Side-chain swaps in a minibinder against a bacterial nucleotidyltransferase family protein

The target is a bacterial protein of the nucleotidyltransferase family. The site combines hydrophobic side chains, mostly on helices, with aspartates and a histidine on strands and further charged residues in loops.

Target sequence: MSVRIEIPRGAVAEFCRRHHIRRMALFGSVLRDDFTSASDVDVLVEFEPGRTVGFAFVDMQDELSRIFSHPVDMHTFKSVERSRNWLLRREILDSAEALYEQA

Starting minibinder, 86 residues: SEAERFRRDIAALIAEIEALIAGLAGKTSRDAVLAGWKAEELHEYARELRDSFTGPAQLAEFQRILRAFERQLKRIEERIERDARR

A model of the two together, with the target as the first chain:
């Protein structure tokens, strides 16, 4: 296991169900040896089809930071997949570590 | 009034996000690109908050959300600053 923080899987699953998140993954330094206490935990989420999040996104990020007990930087798979920076897009998507997926 | 102050504060936040987006334009480092994506999303959400405000009954919740936006913007700026030191 390469994840550098403890993941409370039950709390993550409950968070995802409450906020209508279909899948969540980690990427970035949280998966590598260069992760430090000053590092953000980079997270990708995908919401259920037809869900709009709006300004509630900020509250979700803060809530997730409390669940991980670490600062979280939350992004969507949609925004990464739309990026014209194809090298960064590929790096992020190929290295992402799944935490939650709906059945 | 408190409602007038909130409208000024959210307008100021939106302007600050716009300045951040402009300052990140053309930067290609990983953290700058991620910061730009995040700032563009926050810009949309902040405008939604502004446009959803109808008056004093919403102030307590909307001011809390505004402060949360301010914290997120500060975190973006701090991450960019860390990246610039490398």
């Amino acid at each position: 296991m390469s994840v550098r923080i403890e993941i409370p899987r039950g709390a993550v699953a409950e968070f995802c169900r409450r906020h209508h998140i279909r899948r969540m993954a980690l990427f970035g330094s949280v998966l590598r040896d260069d992760f430090t206490s000053a590092s953000d935990v980079d997270v990708l989420v995908e919401f259920e089809p037809g869900r709009t999040v709006g300004f509630a996104f900020v509250d979700m990020q803060d809530e997730l930071s409390r669940i991980f007990s670490h600062p979280v930087d939350m992004h969507t798979f949609k925004s990464v997949e739309r990026s014209r920076n194809w090298l960064l897009r590929r790096e992020i998507l190929d290295s992402a570590e799944a935490l939650y997926e709906q059945a | 009034s408190e409602a007038e102050r909130f409208r000024r504060d959210i307008a100021a936040l939106i302007a600050e996000i716009e300045a951040l987006i402009a300052g990140l334009a053309g930067k290609t480092s990983r953290d700058a690109v991620l910061a730009g994506w995040k700032a563009e999303e926050l810009h949309e959400y902040a405008r939604e908050l502004r446009d959803s405000f109808t008056g004093p009954a919403q102030l307590a919740e909307f001011q809390r959300i505004l402060r949360a936006f301010e914290r997120q913007l500060k975190r973006i700026e701090e991450r960019i600053e860390r990246d610039a030191r490398r």

All structures and outcomes here are computed predictions, and none is a laboratory measurement. The binder meets the target through its second and third helices, and the starting design serves as the first running best.

Trial 1 puts leucine in place of Tyr45 and tryptophan in place of Leu49, both on the binder's second helix. Owing to these swaps, the complex is predicted to weaken. Leu45 keeps the tyrosine's contacts with target Gly54 and Phe57 but loses Phe55. Trp49 still rests against that ring, while binder Phe69 loses contact with it. Poorer packing around target Phe55 may be the cause, though neither swap is isolated.

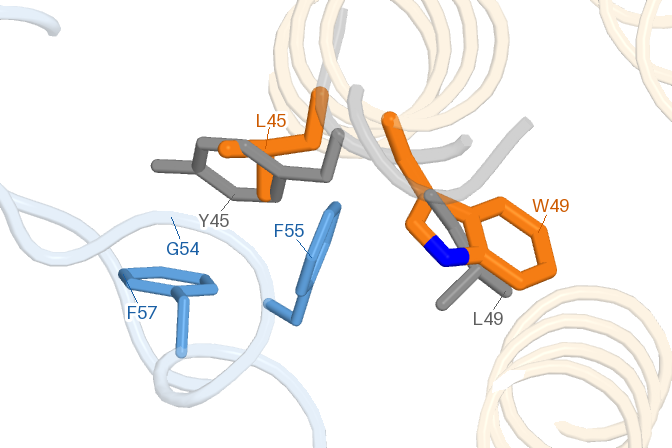
Leucine in place of Tyr45 and tryptophan in place of Leu49, with old side chains gray, new ones orange, and target Gly54, Phe55 and Phe57 blue. These views use one predicted model apiece and draw its polar contacts as dashes; the text counts only contacts that most of the models share.

Trial 2 puts glutamate in place of Ala68 and methionine in place of Arg75, on the third helix. With the running best as the baseline, the pair lowers predicted affinity. Glu68 still touches target Val58 but brings a negative charge close to Asp59. Met75 gives up the arginine's hydrogen bond to the backbone of target Val72 and only grazes Gln61. Binder Arg64 also loses its salt bridge to target Asp59, so both repulsion and lost polar contacts may contribute.

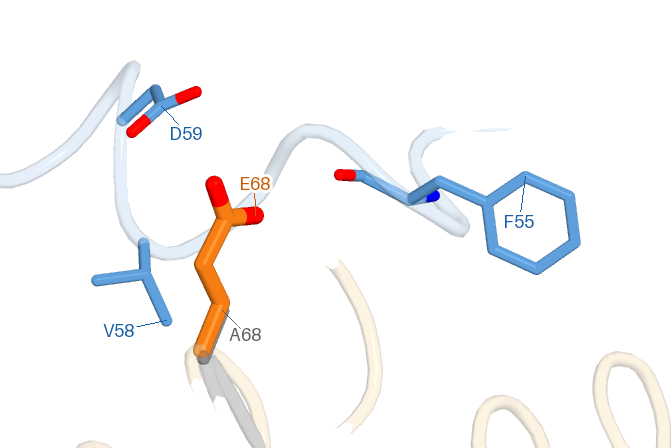
Glutamate in place of Ala68 near target Phe55, Val58 and Asp59, with the old binder overlaid on the new pose.

Trial 3 puts leucine in place of Val33, on the second helix. If tested, this variant is expected to come out ahead of the running best. Valine lay against target Leu88, whereas leucine only brushes Asn85 and Leu88, so the benefit is probably indirect. Binder Trp37 takes over from Leu34 against target Phe27 and His75, and binder Arg30 moves from target Leu88 to Glu91. Leu33 is carried forward.

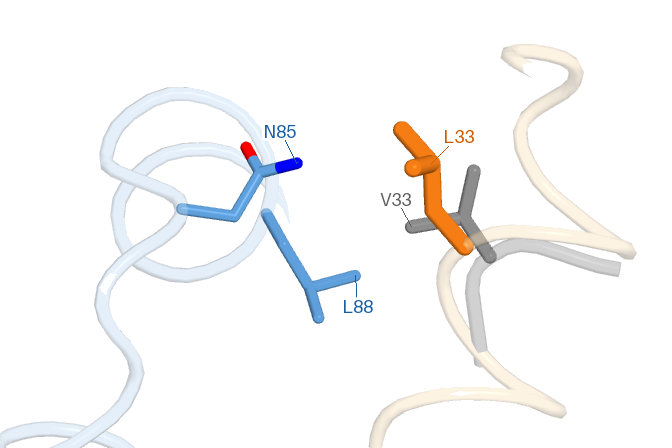
Leucine in place of Val33 near target Asn85 and Leu88, with the old binder overlaid on the new pose.

Trial 4 puts tryptophan in place of both Leu49 and the terminal Arg86. Against the target, this variant is predicted to perform far worse than the running best. Leu49 had touched target Phe55 and Arg86 had formed a salt bridge with target Asp34, but neither tryptophan finds a lasting partner. The pose shifts, undoing the contacts that binder Arg30 and Trp37 had just gained.

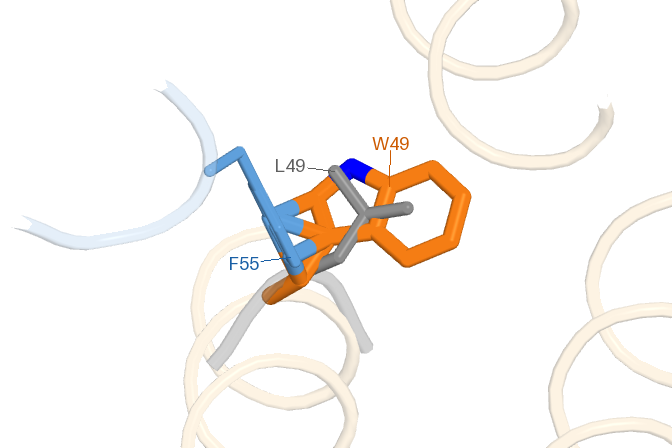
Tryptophan in place of Leu49 with target Phe55, the old binder overlaid on the new pose.

Trial 5 puts histidine in place of Arg64 and valine in place of Ala68, on the third helix. As modelled, these swaps make the design bind about as well as before, and they are not kept. His64 replaces the salt bridge to target Asp59 with a hydrogen bond, and Val68 meets target Val58 as alanine did. Each appears to preserve the role of the old side chain.

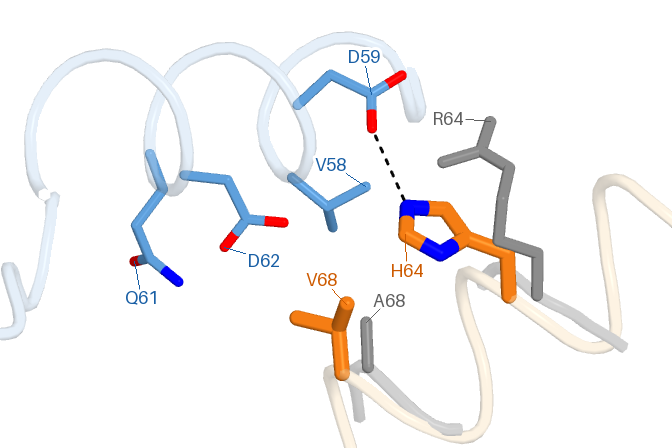
Histidine in place of Arg64 and valine in place of Ala68, with target Val58, Asp59, Gln61 and Asp62.

Trial 6, arginine in place of Gln72 on the third helix, is classed as roughly neutral for predicted affinity. Glutamine's hydrogen bonds to target Gln61 and Asp73 give way to bonds with His75 and the backbone of Met74. The longer side chain seems to trade one set of polar partners for another of similar value, and Gln72 stays.

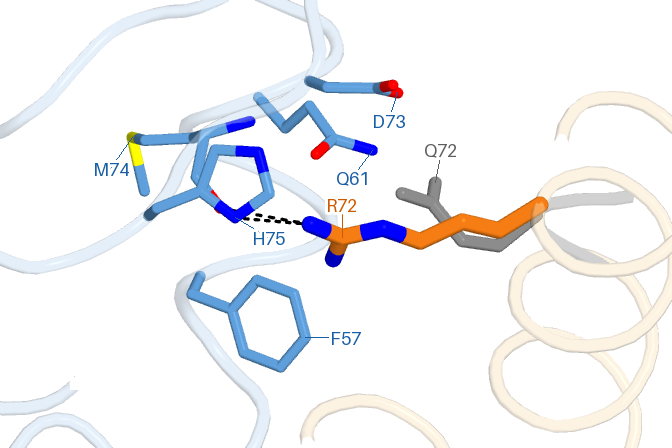
Arginine in place of Gln72, with target Gln61, Asp73, Met74 and His75.

Trial 7 puts leucine in place of Trp37 and aspartate in place of Tyr45. With these swaps, the computed complex stays about as strong, and neither is kept. Trp37 had touched target Phe27, His75, Ser79, Val80, Leu88 and Ile92, while leucine reaches only Ser83. Asp45 loses target Phe57 and skims Phe55. The pose shifts and binder Leu34 returns to target Phe27 and His75, which may offset the lost aromatic packing.

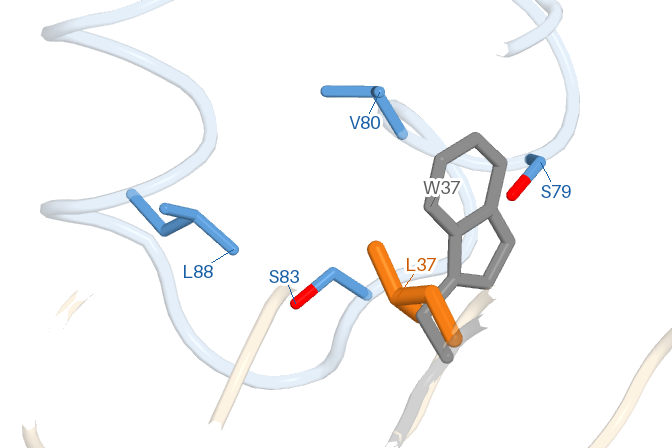
Leucine in place of Trp37 with target Ser79, Val80, Ser83 and Leu88, the old binder overlaid on the new pose.

Trial 8 puts asparagine in place of Glu48, on the second helix, and tyrosine in place of Arg64. Relative to the running best, the pair lowers predicted affinity. Position 48 stays against target Phe55. Tyr64 exchanges the salt bridge for hydrogen bonds to target Asp59 and Asp62 and contact with Val58. A neutral ring may suit this acidic patch less well, but histidine was tolerated here, and Asn48 may share the cost.

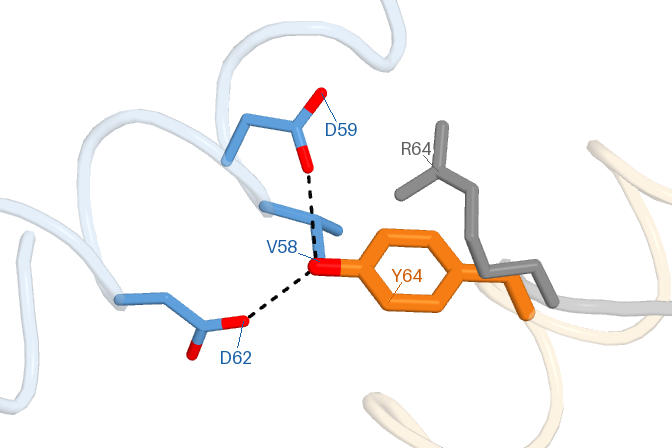
Tyrosine in place of Arg64, with target Val58, Asp59 and Asp62.

Trial 9 puts asparagine in place of Glu41 and threonine in place of Ser52, both on the second helix. In a test, this design would be expected to finish ahead of the running best. Asn41 loses glutamate's hydrogen bonds to target His75 and Ser79, keeping only light contact. Thr52 settles against target Phe55, which serine hardly reached. Its extra methyl group is a plausible source of the gain, though the effects are not separated. Both swaps are carried forward.

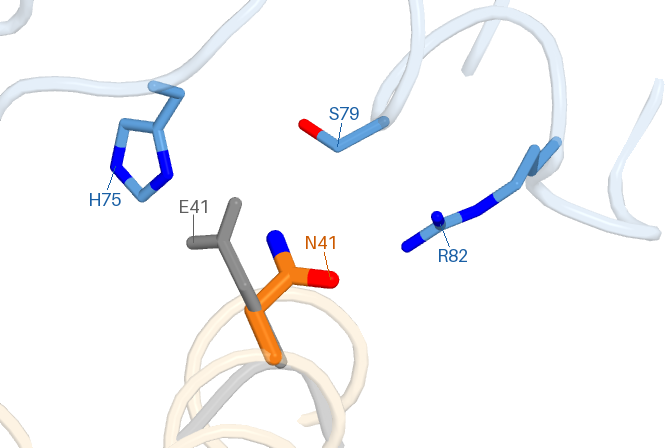
Asparagine in place of Glu41, with target His75, Ser79 and Arg82.

Trial 10 puts phenylalanine in place of Tyr45 and, on the third helix, aspartate in place of Phe69. The variant is predicted to perform on par with the running best, which stands. Asp69 largely gives up the old ring's contacts with target Phe55 and Val58, while position 45 moves from target Phe57 onto those same residues. One ring may be covering for the other.

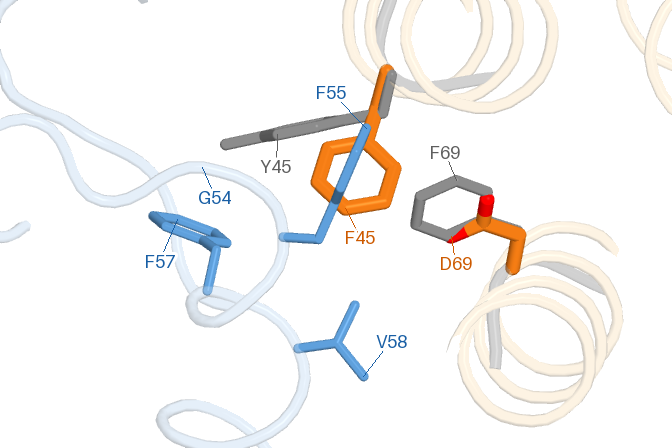
Phenylalanine in place of Tyr45 and aspartate in place of Phe69, with target Phe55, Phe57 and Val58.

Trial 11 puts alanine in place of Glu48 and, on the third helix, tyrosine in place of Ile76. These swaps are predicted to make the design bind better. Ala48 keeps the contact with target Phe55 without placing a charge beside the ring. Isoleucine had no stable partner, whereas Tyr76 lies against target Asp73 and hydrogen-bonds to it. Binder Asn41 also gains a hydrogen bond to target His75, and binder Gln72 switches from target Asp73 to Asp40. Either swap could account for the gain, and both are carried forward.

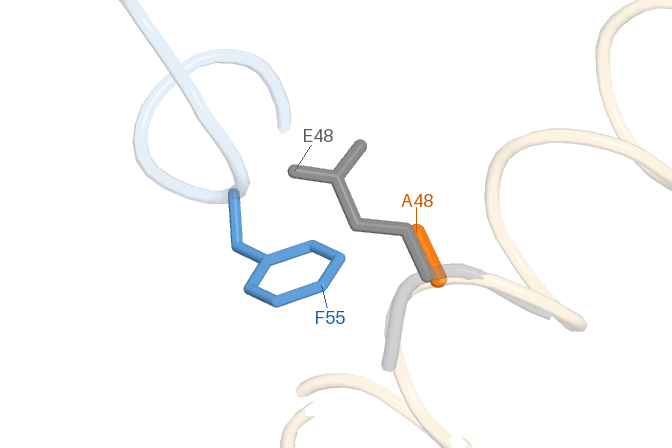
Alanine in place of Glu48, with target Phe55.

Trial 12, alanine in place of the binder's Arg82 late in the third helix, falls in the neutral class for computed affinity. Arginine had leaned on target Ala38, and alanine makes no persistent contact. That interaction appears dispensable, but the swap is not kept.

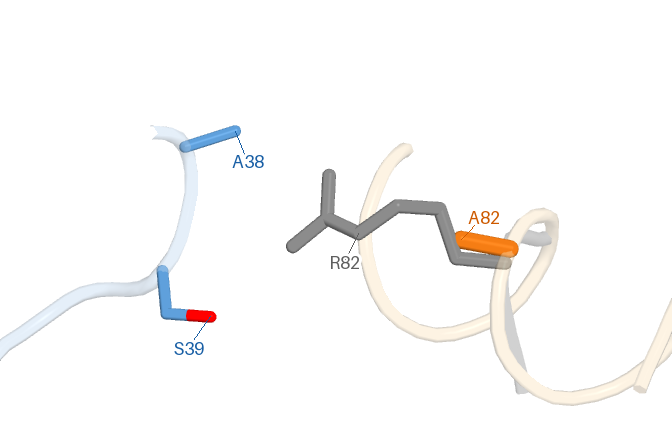
Alanine in place of binder Arg82, with target Ala38 and Ser39.

Trial 13 puts glutamate in place of Lys38, on the second helix. Owing to this swap alone, the modelled complex weakens greatly. Lysine formed salt bridges with target Asp42 and Asp73. Glutamate keeps the contact with target His75 but sets a negative charge beside both aspartates. Turning attraction into repulsion is the likely cause, and new salt bridges from binder Arg75 and Arg79 do not make up for it.

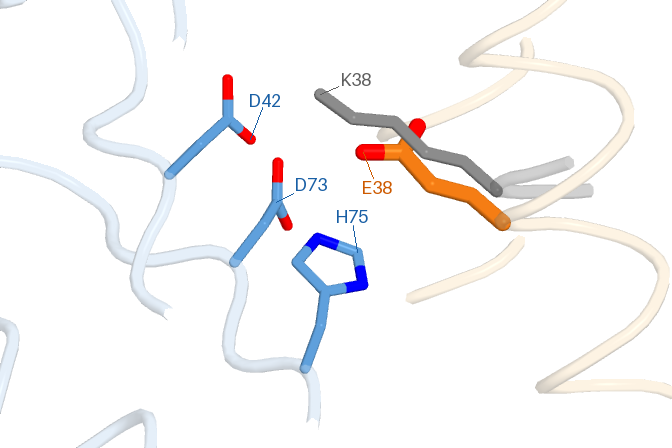
Glutamate in place of Lys38, with target Asp42, Asp73 and His75.

Trial 14 puts glutamate in place of Arg64 and tryptophan in place of Tyr76. Compared with the running best, the pair sharply lowers predicted affinity. Glu64 loses the salt bridge to target Asp59 and finds no steady substitute, while Trp76 retains both the packing and the hydrogen bond with target Asp73. This suggests the charge reversal is costly, although the bulkier ring cannot be ruled out. Binder Asn41 and Thr52 also lose contacts with target His75 and Phe55, respectively.

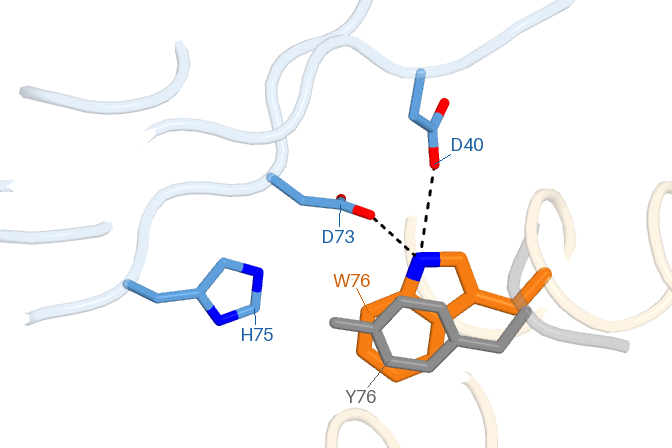
Tryptophan in place of Tyr76, with target Asp40, Asp73 and His75.

Trial 15 puts proline in place of Arg30 and tyrosine in place of Trp37, both on the second helix. If tested, the design is expected to fall behind the running best. Pro30 loses the salt bridge and packing with target Glu91. Tyr37 hydrogen-bonds to target Ser79 and the Val80 backbone and keeps much of tryptophan's packing, but the smaller ring misses Phe27 and Ile92. Either loss could matter.

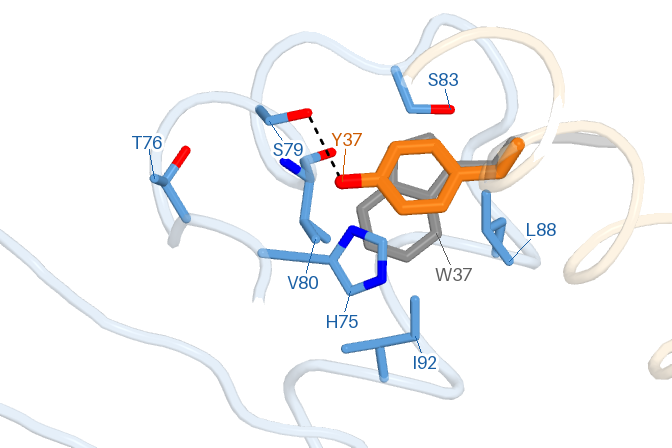
Tyrosine in place of Trp37, with target His75, Ser79, Val80, Leu88 and Ile92.

Trial 16 puts alanine in place of Trp37. Against the target, this variant is predicted to perform far worse than the running best. Tryptophan spanned target Phe27, His75, Ser79, Val80, Leu88 and Ile92 and hydrogen-bonded to the Ser79 backbone, whereas alanine scarcely reaches Leu88. The surface is probably left uncovered, without the shift and repacking that accompanied leucine in trial 7.

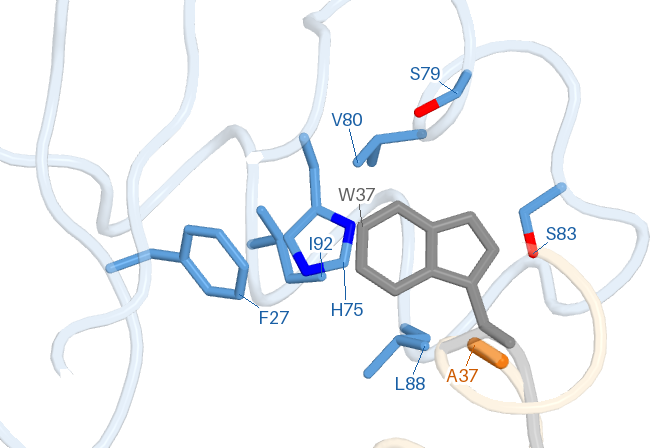
Alanine in place of Trp37, with target Phe27, His75, Ser79, Val80, Leu88 and Ile92.

The overall best is the design from trial 11, which differs from the start by Leu33, Asn41, Ala48, Thr52 and Tyr76. It is predicted to bind far better than the starting design, and its interface is modelled with confidence.

Final sequence: SEAERFRRDIAALIAEIEALIAGLAGKTSRDALLAGWKAENLHEYARALRDTFTGPAQLAEFQRILRAFERQLKRYEERIERDARR

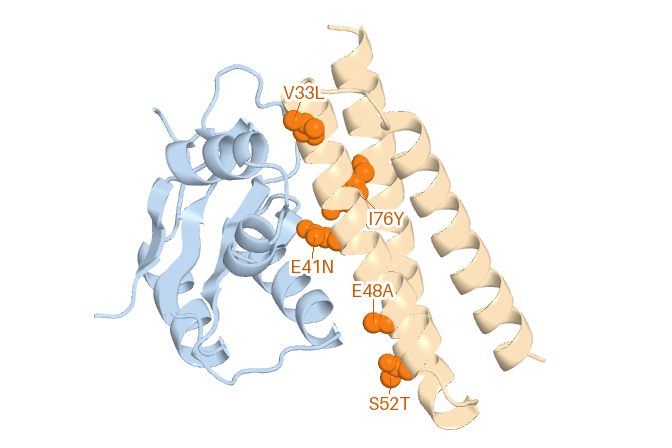
The whole final complex, with the target pale blue, the binder pale orange and side chains that differ from the start as orange spheres.

The predictions favor two anchors on the binder, each supported by a single swap: a positive Lys38 facing target Asp42 and Asp73, and a large hydrophobic side chain, here Trp37, against target Phe27, His75, Val80, Leu88 and Ile92. Leucine at binder position 33 also helps, apparently by rearranging its neighbours' contacts. With less certainty, since the evidence comes from paired swaps, they favor the modestly sized Ala48, Leu49 and Thr52 around target Phe55, a hydrogen-bonding Tyr76 at target Asp73, and Arg30 and Arg64 opposite target Glu91 and Asp59.

Binder positions 72 and 82 tolerate the alternatives tried. The predictions argue most clearly against an acid at binder position 38 or alanine at 37, and more tentatively against acids at 64 or 68, near target Asp59, and tryptophan at 49.